# A nanobody against arsenate reductase

The target is arsenate reductase from Actinocatenispora sera.

Target sequence: MTSWVPGACTLPTVDQPLRQAEFDDVFAESGRCVERTADTAVRVEFEPAAAVAARLADLAMRECSCCSFFGFTLRMSDGRLLLDVEVPAAHLPVLDALAARATSAIPGARA

Starting nanobody, numbered sequentially along the chain: QVQLVESGGGLVQAGGSLRLSCAASGRTSSIIVVGWFRQAPGKEREFVAVVSWRRDGTDYAHSVKGRFTISRDNAKNTVYLQMNSLKPEDTAVYYCAVAAIGEFGPTEEYWGQGTQVTVSS

Structure prediction before any mutation:
Amino acid sequence: MTSWVPGACTLPTVDQPLRQAEFDDVFAESGRCVERTADTAVRVEFEPAAAVAARLADLAMRECSCCSFFGFTLRMSDGRLLLDVEVPAAHLPVLDALAARATSAIPGARA
Amino acid sequence: QVQLVESGGGLVQAGGSLRLSCAASGRTSSIIVVGWFRQAPGKEREFVAVVSWRRDGTDYAHSVKGRFTISRDNAKNTVYLQMNSLKPEDTAVYYCAVAAIGEFGPTEEYWGQGTQVTVSS
């Protein structure tokens, strides 16, 4: 498997495994559903609470600092809290992994 | 504020076992995950294992899979790292680390002082 571009563009840090587990925690605790909105985009709906929004913003910013190819959009409207995650096509395996973790952690979630 | 104290390190012969403990105190209800990391002389600190505080969920570095097991006892606010089939390459200072939820703010990360593990051939 020739994966220099996907693997080389990901900067593993000593704290990246903790951050992946932190995402798992917020998905399990507050996640409602997961939807693949495009080949390169996933949307996760969460419990619309201020504390959840604060956690998501913090996680997203730290992830972007490490892996700059992520695009995160946090939307709070109509009583809903949505996190959109986008990646370039070159990083689809990363998005697939994030979507799989969200689906696994959220009870009853459909991918 | 979470404080972490590691224990259980020491000198052991190759093929032997050690069990590390990480006792957490303070605002332990805010802990999300607990991880073990290690740093050998002249090398960068590297991930070893992680466990979710409240859920079933573990992950391991490839170099320790099958030999190390992370576990937790929430009644004692303690996380363990059982290290079996130890090799000289496992010699390092082992650090416990947590990610904890801040009130309306960023996640906070806390680290212990580390415990030395030395594996002799």

Every structure and every effect on binding described here comes from a computer model's assessment of the interface, not from measurement.

## The CDR1 and CDR3 loops

Problem: P106, in the binder's CDR3, only grazes the target's D58. What does P106N do?

Solution: The mutant is a poorer predicted binder, and the model cannot place it reliably. So light a contact does not explain the loss. The starting design remains the template, the best design so far.

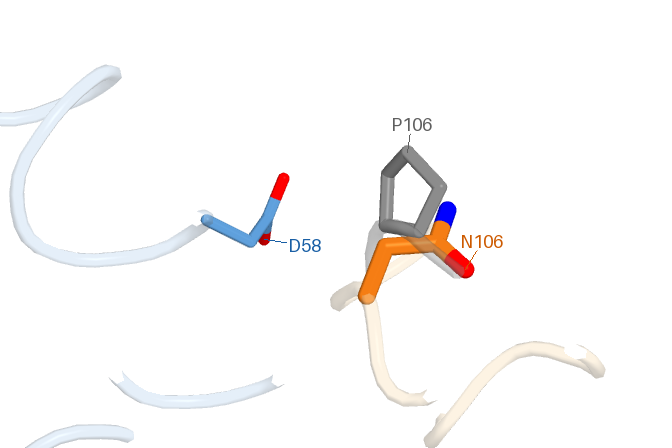
P106N beside the target's D58, with the old side chain gray, the new one orange and target residues blue. These views use one predicted model apiece and draw its polar contacts as dashes; the text counts only contacts that most of the models share.

Problem: The binder's I32, in CDR1, lies against the target's E22 and D25. How does I32M fare?

Solution: Predicted affinity decreases, and the binding position becomes uncertain. Methionine offers these acids no complementary charge, but neither does isoleucine, so the cause is unclear. The template keeps I32.

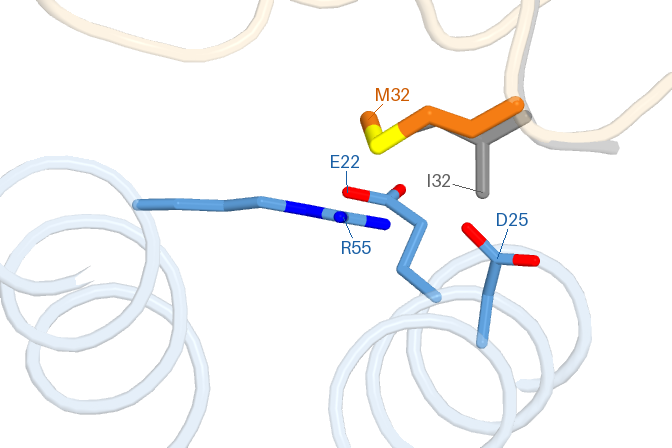
I32M with the target's E22, D25 and R55.

Problem: I101, in the binder's CDR3, rests against the target's R55. What follows from I101G?

Solution: The substitution is predicted to impair binding and is dropped. No dependable pose emerges. Glycine removes the side chain that met the target's arginine and probably loosens the loop too.

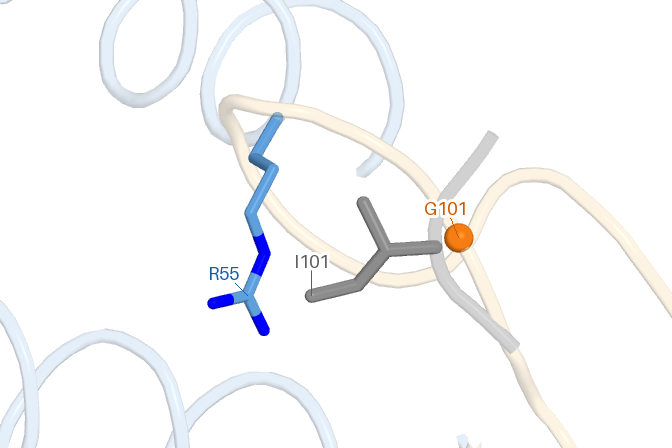
I101G laid onto the earlier design's pose, with the target's R55.

Problem: The binder's E109, also in CDR3, sits near the like-charged E22 of the target. What is the effect of E109R?

Solution: The modelled interface improves, and this mutant becomes the template. R109 forms salt bridges with the target's D15 and E22 and leans on L18. Turning repulsion into attraction apparently outweighs both the nearby positive charges of the target's R19 and R62 and the loss of contact between the binder's A99 and E22.

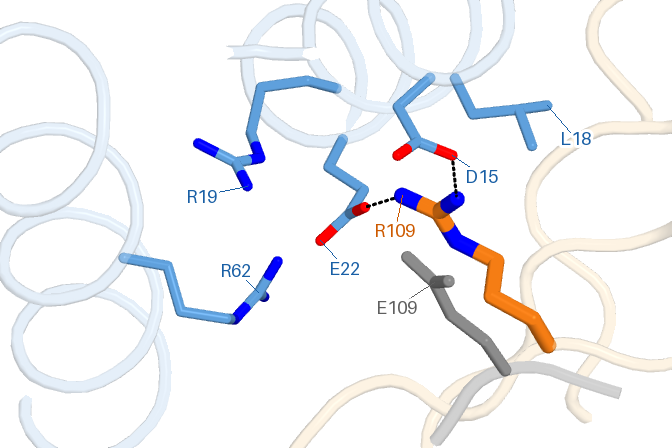
E109R among the target's D15, L18, R19, E22 and R62.

## CDR2 and CDR3

Problem: In the binder's CDR2, V50 brushes the target's P17 and L18, while R55 pairs with D25 and E29 and touches A28. The binder's R109 holds D15, E22 and L18. What happens with V50P, R55W and R109L together?

Solution: Predicted affinity decreases sharply, so the template stands. The model finds no convincing placement. Removing both arginines from an acidic surface may be costly, and proline may distort the binder's strand, but the effects cannot be separated.

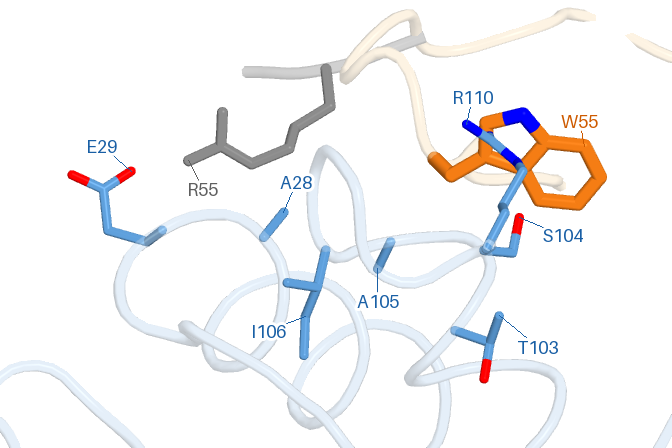
R55W laid onto the earlier design's pose, with target residues including A28, E29 and I106.

Problem: In the current template, the binder's P106 sits against the target's D58. How does P106K compare?

Solution: Predicted binding is essentially unchanged, and P106 stays. The lysine merely skims D58, without a salt bridge. Proline is evidently not indispensable here, and an opposite charge near an acid need not pair with it.

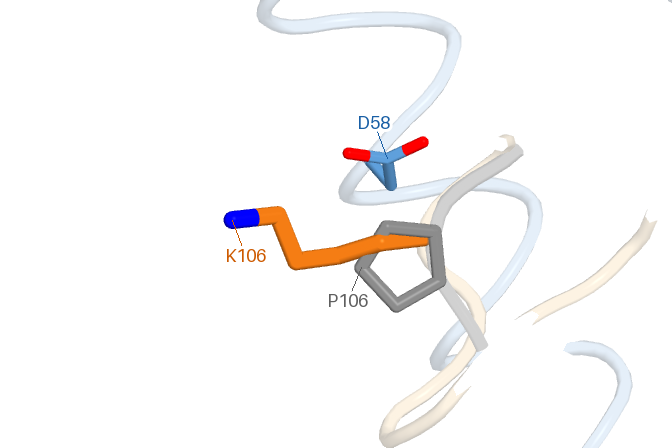
P106K beside the target's D58.

Problem: The binder's I101 still contacts the target's R55. What does I101P do?

Solution: The modelled interface deteriorates, with no trustworthy pose, and I101 is retained. Glycine and proline have opposite effects on flexibility, yet both lose ground, which suggests that this position needs a longer side chain or a backbone shape that neither supports.

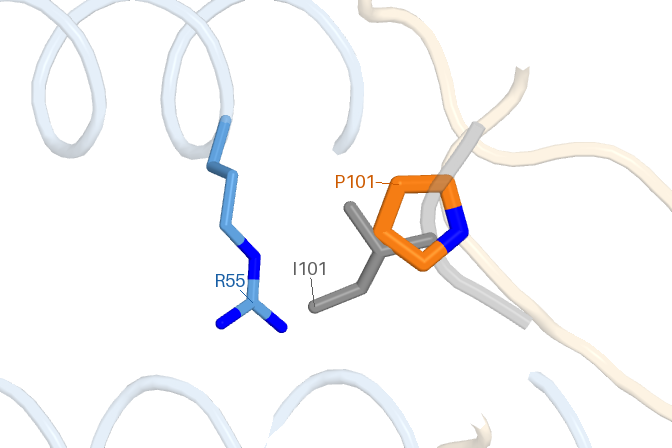
I101P next to the target's R55.

Problem: The binder's R109 bridges to the target's D15 and E22 and touches L18, with R19 and R62 nearby. How does R109K fare?

Solution: Predicted affinity holds about level, so the template keeps arginine. Lysine preserves the D15 salt bridge and the L18 contact, giving up the E22 bridge but also escaping the target's arginines. A positive charge on a long side chain seems to be what counts.

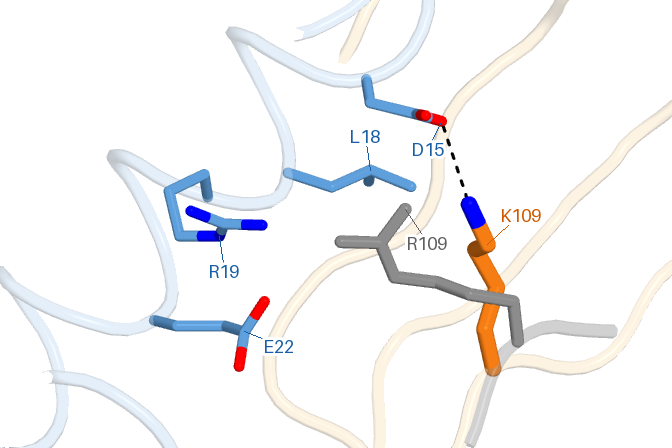
R109K with the target's D15, L18, R19 and E22.

## CDR1 and its neighbouring loops

Problem: V33, in the binder's CDR1, nestles against the target's L18 and A21. What comes of V33M?

Solution: This mutant is a poorer predicted binder and is set aside. Methionine reaches the same residues, and the binder's I32 regains contact with the target's E22, so the contacts do not account for the decline. Compact valine may simply fit better.

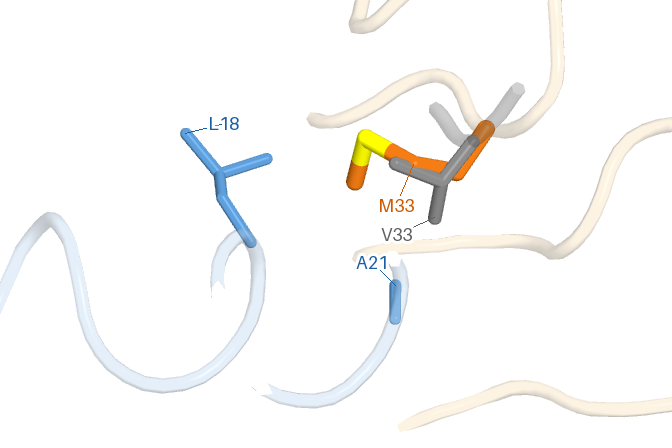
V33M against the target's L18 and A21.

Problem: In the binder's CDR3, I101 meets the target's R55, P106 meets D58, and T107 touches and hydrogen-bonds to E22. What do I101L, P106N and T107R do in combination?

Solution: They are predicted to impair binding severely, and none is adopted. The mutant's placement is unresolved. P106N was unfavorable alone in the starting design, and arginine at 107 might be repelled by the target's own arginines, but no single substitution can be blamed.

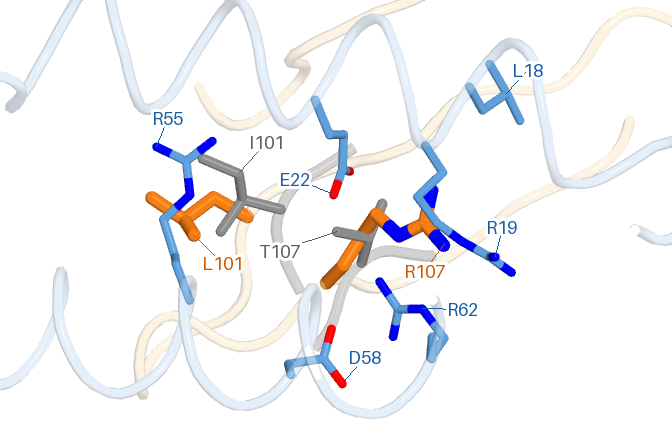
T107R and I101L, with target residues including E22, R55, D58 and R62.

Problem: The binder's R55 makes salt bridges to the target's D25 and E29 and lies against A28. What is the effect of R55I?

Solution: The modelled interface is about as good as before, and the template is unchanged. Isoleucine rests on the target's D24 and A28, while the binder's I32 and A99 both regain contact with E22. Exposed salt bridges often contribute little, and the added packing may make up for them.

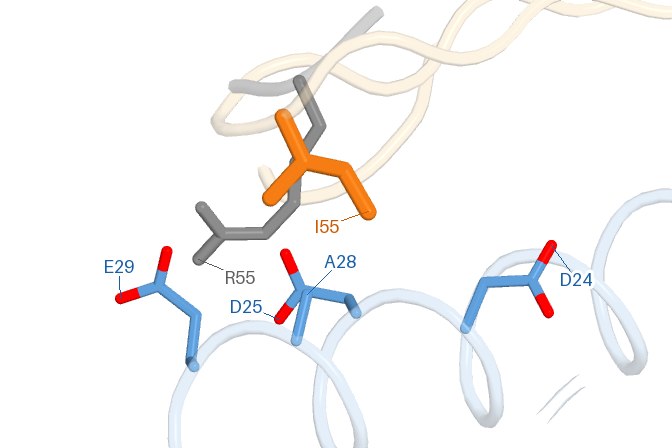
R55I near the target's D24, D25, A28 and E29.

Problem: The binder's I32 touches the target's D25, V33 touches L18 and A21, and V50 lightly meets P17 and L18. How do I32L, V33L and V50T fare together?

Solution: Predicted affinity decreases, and all are discarded. The model settles on no clear pose. Even conservative changes alter side-chain shape, and a larger residue at 33 would echo V33M, though this mutant does not isolate a cause.

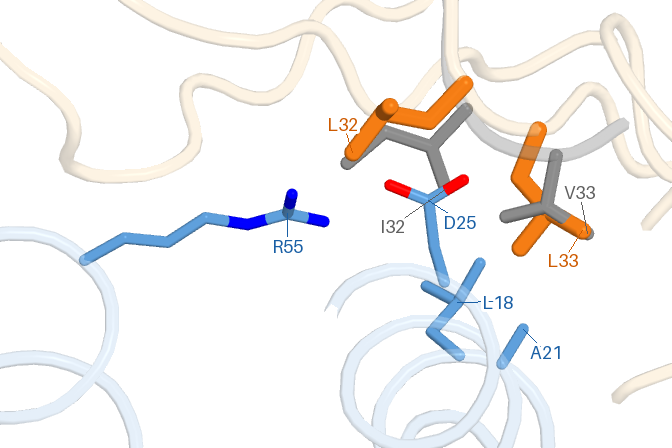
V33L and I32L with the target's L18, A21, D25 and R55.

## Side chains facing the target's helices

Problem: The binder's I32 lies against the target's D25. What does I32W do?

Solution: Tryptophan is predicted to impair binding, so I32 stays. The pose is again uncertain. As with methionine, extra hydrophobic bulk seems poorly suited to this charged patch.

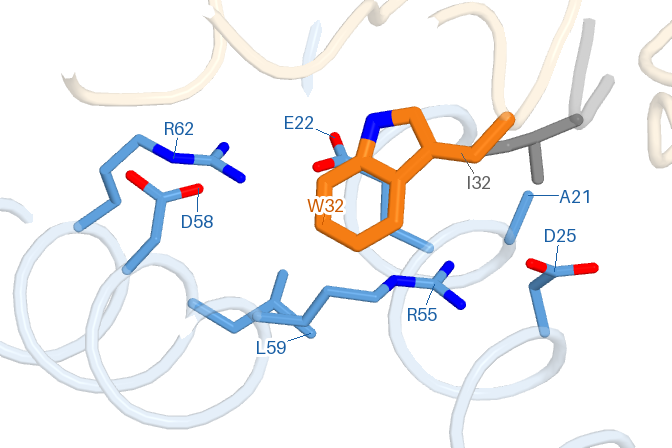
I32W with target residues including E22, D25 and R55.

Problem: The binder's I32 contacts the target's D25, its R55 engages D25, E29 and A28, and its I101 meets the target's R55. What happens with I32R, R55Y and I101L?

Solution: The mutant is a better predicted binder and becomes the template. R32 makes salt bridges to the target's D25 and E29, although it approaches the target's R55. Y55 lies against A28 and E29 and hydrogen-bonds to E29, while L101 keeps isoleucine's contact.

Elsewhere, the binder's V33 and A99 gain contact with the target's E22, its R45 meets V14, and its R54 loses a salt bridge to D25. Plausibly R32 takes over the charge pairing and leaves position 55 free to pack, but the credit belongs to the whole set.

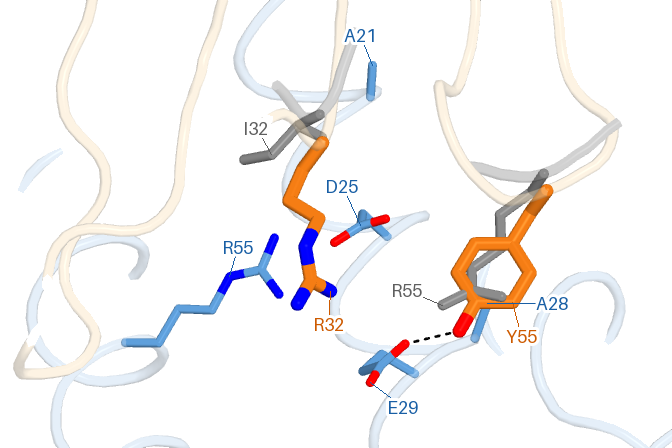
R55Y and I32R with the target's A21, D25, A28, E29 and R55.

Problem: The binder's Y55 lies along the target's A28 and E29 and hydrogen-bonds to E29. What follows from Y55P?

Solution: The modelled interface deteriorates greatly, and Y55 stays. Proline reaches only the target's D24. The binder's T107 loses a backbone hydrogen bond with the target's R62, and R32 moves away from the target's R55. Since isoleucine was tolerated without E29 in an earlier template, a distorted CDR2 backbone or the lost A28 contact may be responsible.

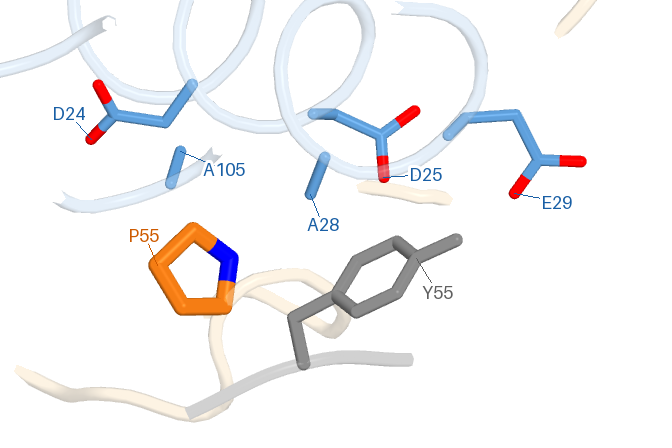
Y55P with target residues including D24, A28 and E29.

Problem: The binder's T107 touches and hydrogen-bonds to the target's E22 and has a backbone hydrogen bond with R62. How does T107Y fare?

Solution: Predicted affinity increases greatly, and the substitution is kept. Tyrosine packs against the target's E22, D25, R55 and L59, hydrogen-bonding to D25 and to the backbone of E22 and V26. The binder's G105 gains a backbone hydrogen bond with the target's R55, and R109 settles against D15. V33 loses contact with E22, and R32 is no longer near the target's R55. The ring probably fills space between the helices that threonine cannot reach, with its hydroxyl anchoring it.

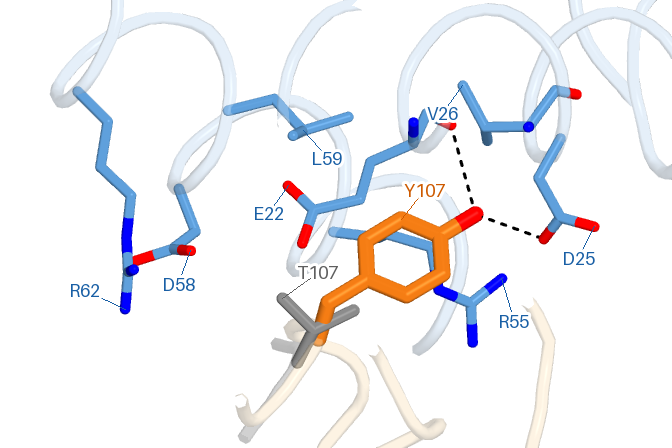
T107Y among the target's E22, D25, V26, R55, D58, L59 and R62.

## The whole interface

The best design carries I32R, R55Y, I101L, T107Y and E109R. It is a far better predicted binder than the starting nanobody, and its interface is modelled with confidence.

Final sequence: QVQLVESGGGLVQAGGSLRLSCAASGRTSSIRVVGWFRQAPGKEREFVAVVSWRYDGTDYAHSVKGRFTISRDNAKNTVYLQMNSLKPEDTAVYYCAVAALGEFGPYERYWGQGTQVTVSS

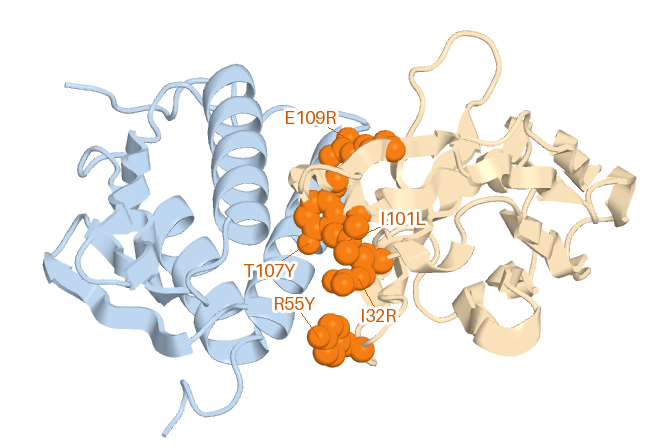
The final complex, with the target pale blue, the binder pale orange and side chains that differ from the start as orange spheres.

The predictions favor tyrosine at binder position 107, combining packing and hydrogen bonds between the target's helices, and arginine or lysine at 109, facing the target's D15 and E22. They also favor R32 and Y55 toward the target's D25, A28 and E29, along with L101 against its R55, though these are supported only as a group. The binder's V33 covers the target's A21, and its framework residues F37, R45 and F47, never varied here, cover V14, P17 and L18.

On the binder, the predictions argue against a negative charge at 109, larger hydrophobic residues at 32 or 33, glycine or proline at 101, proline at 55 and asparagine at 106.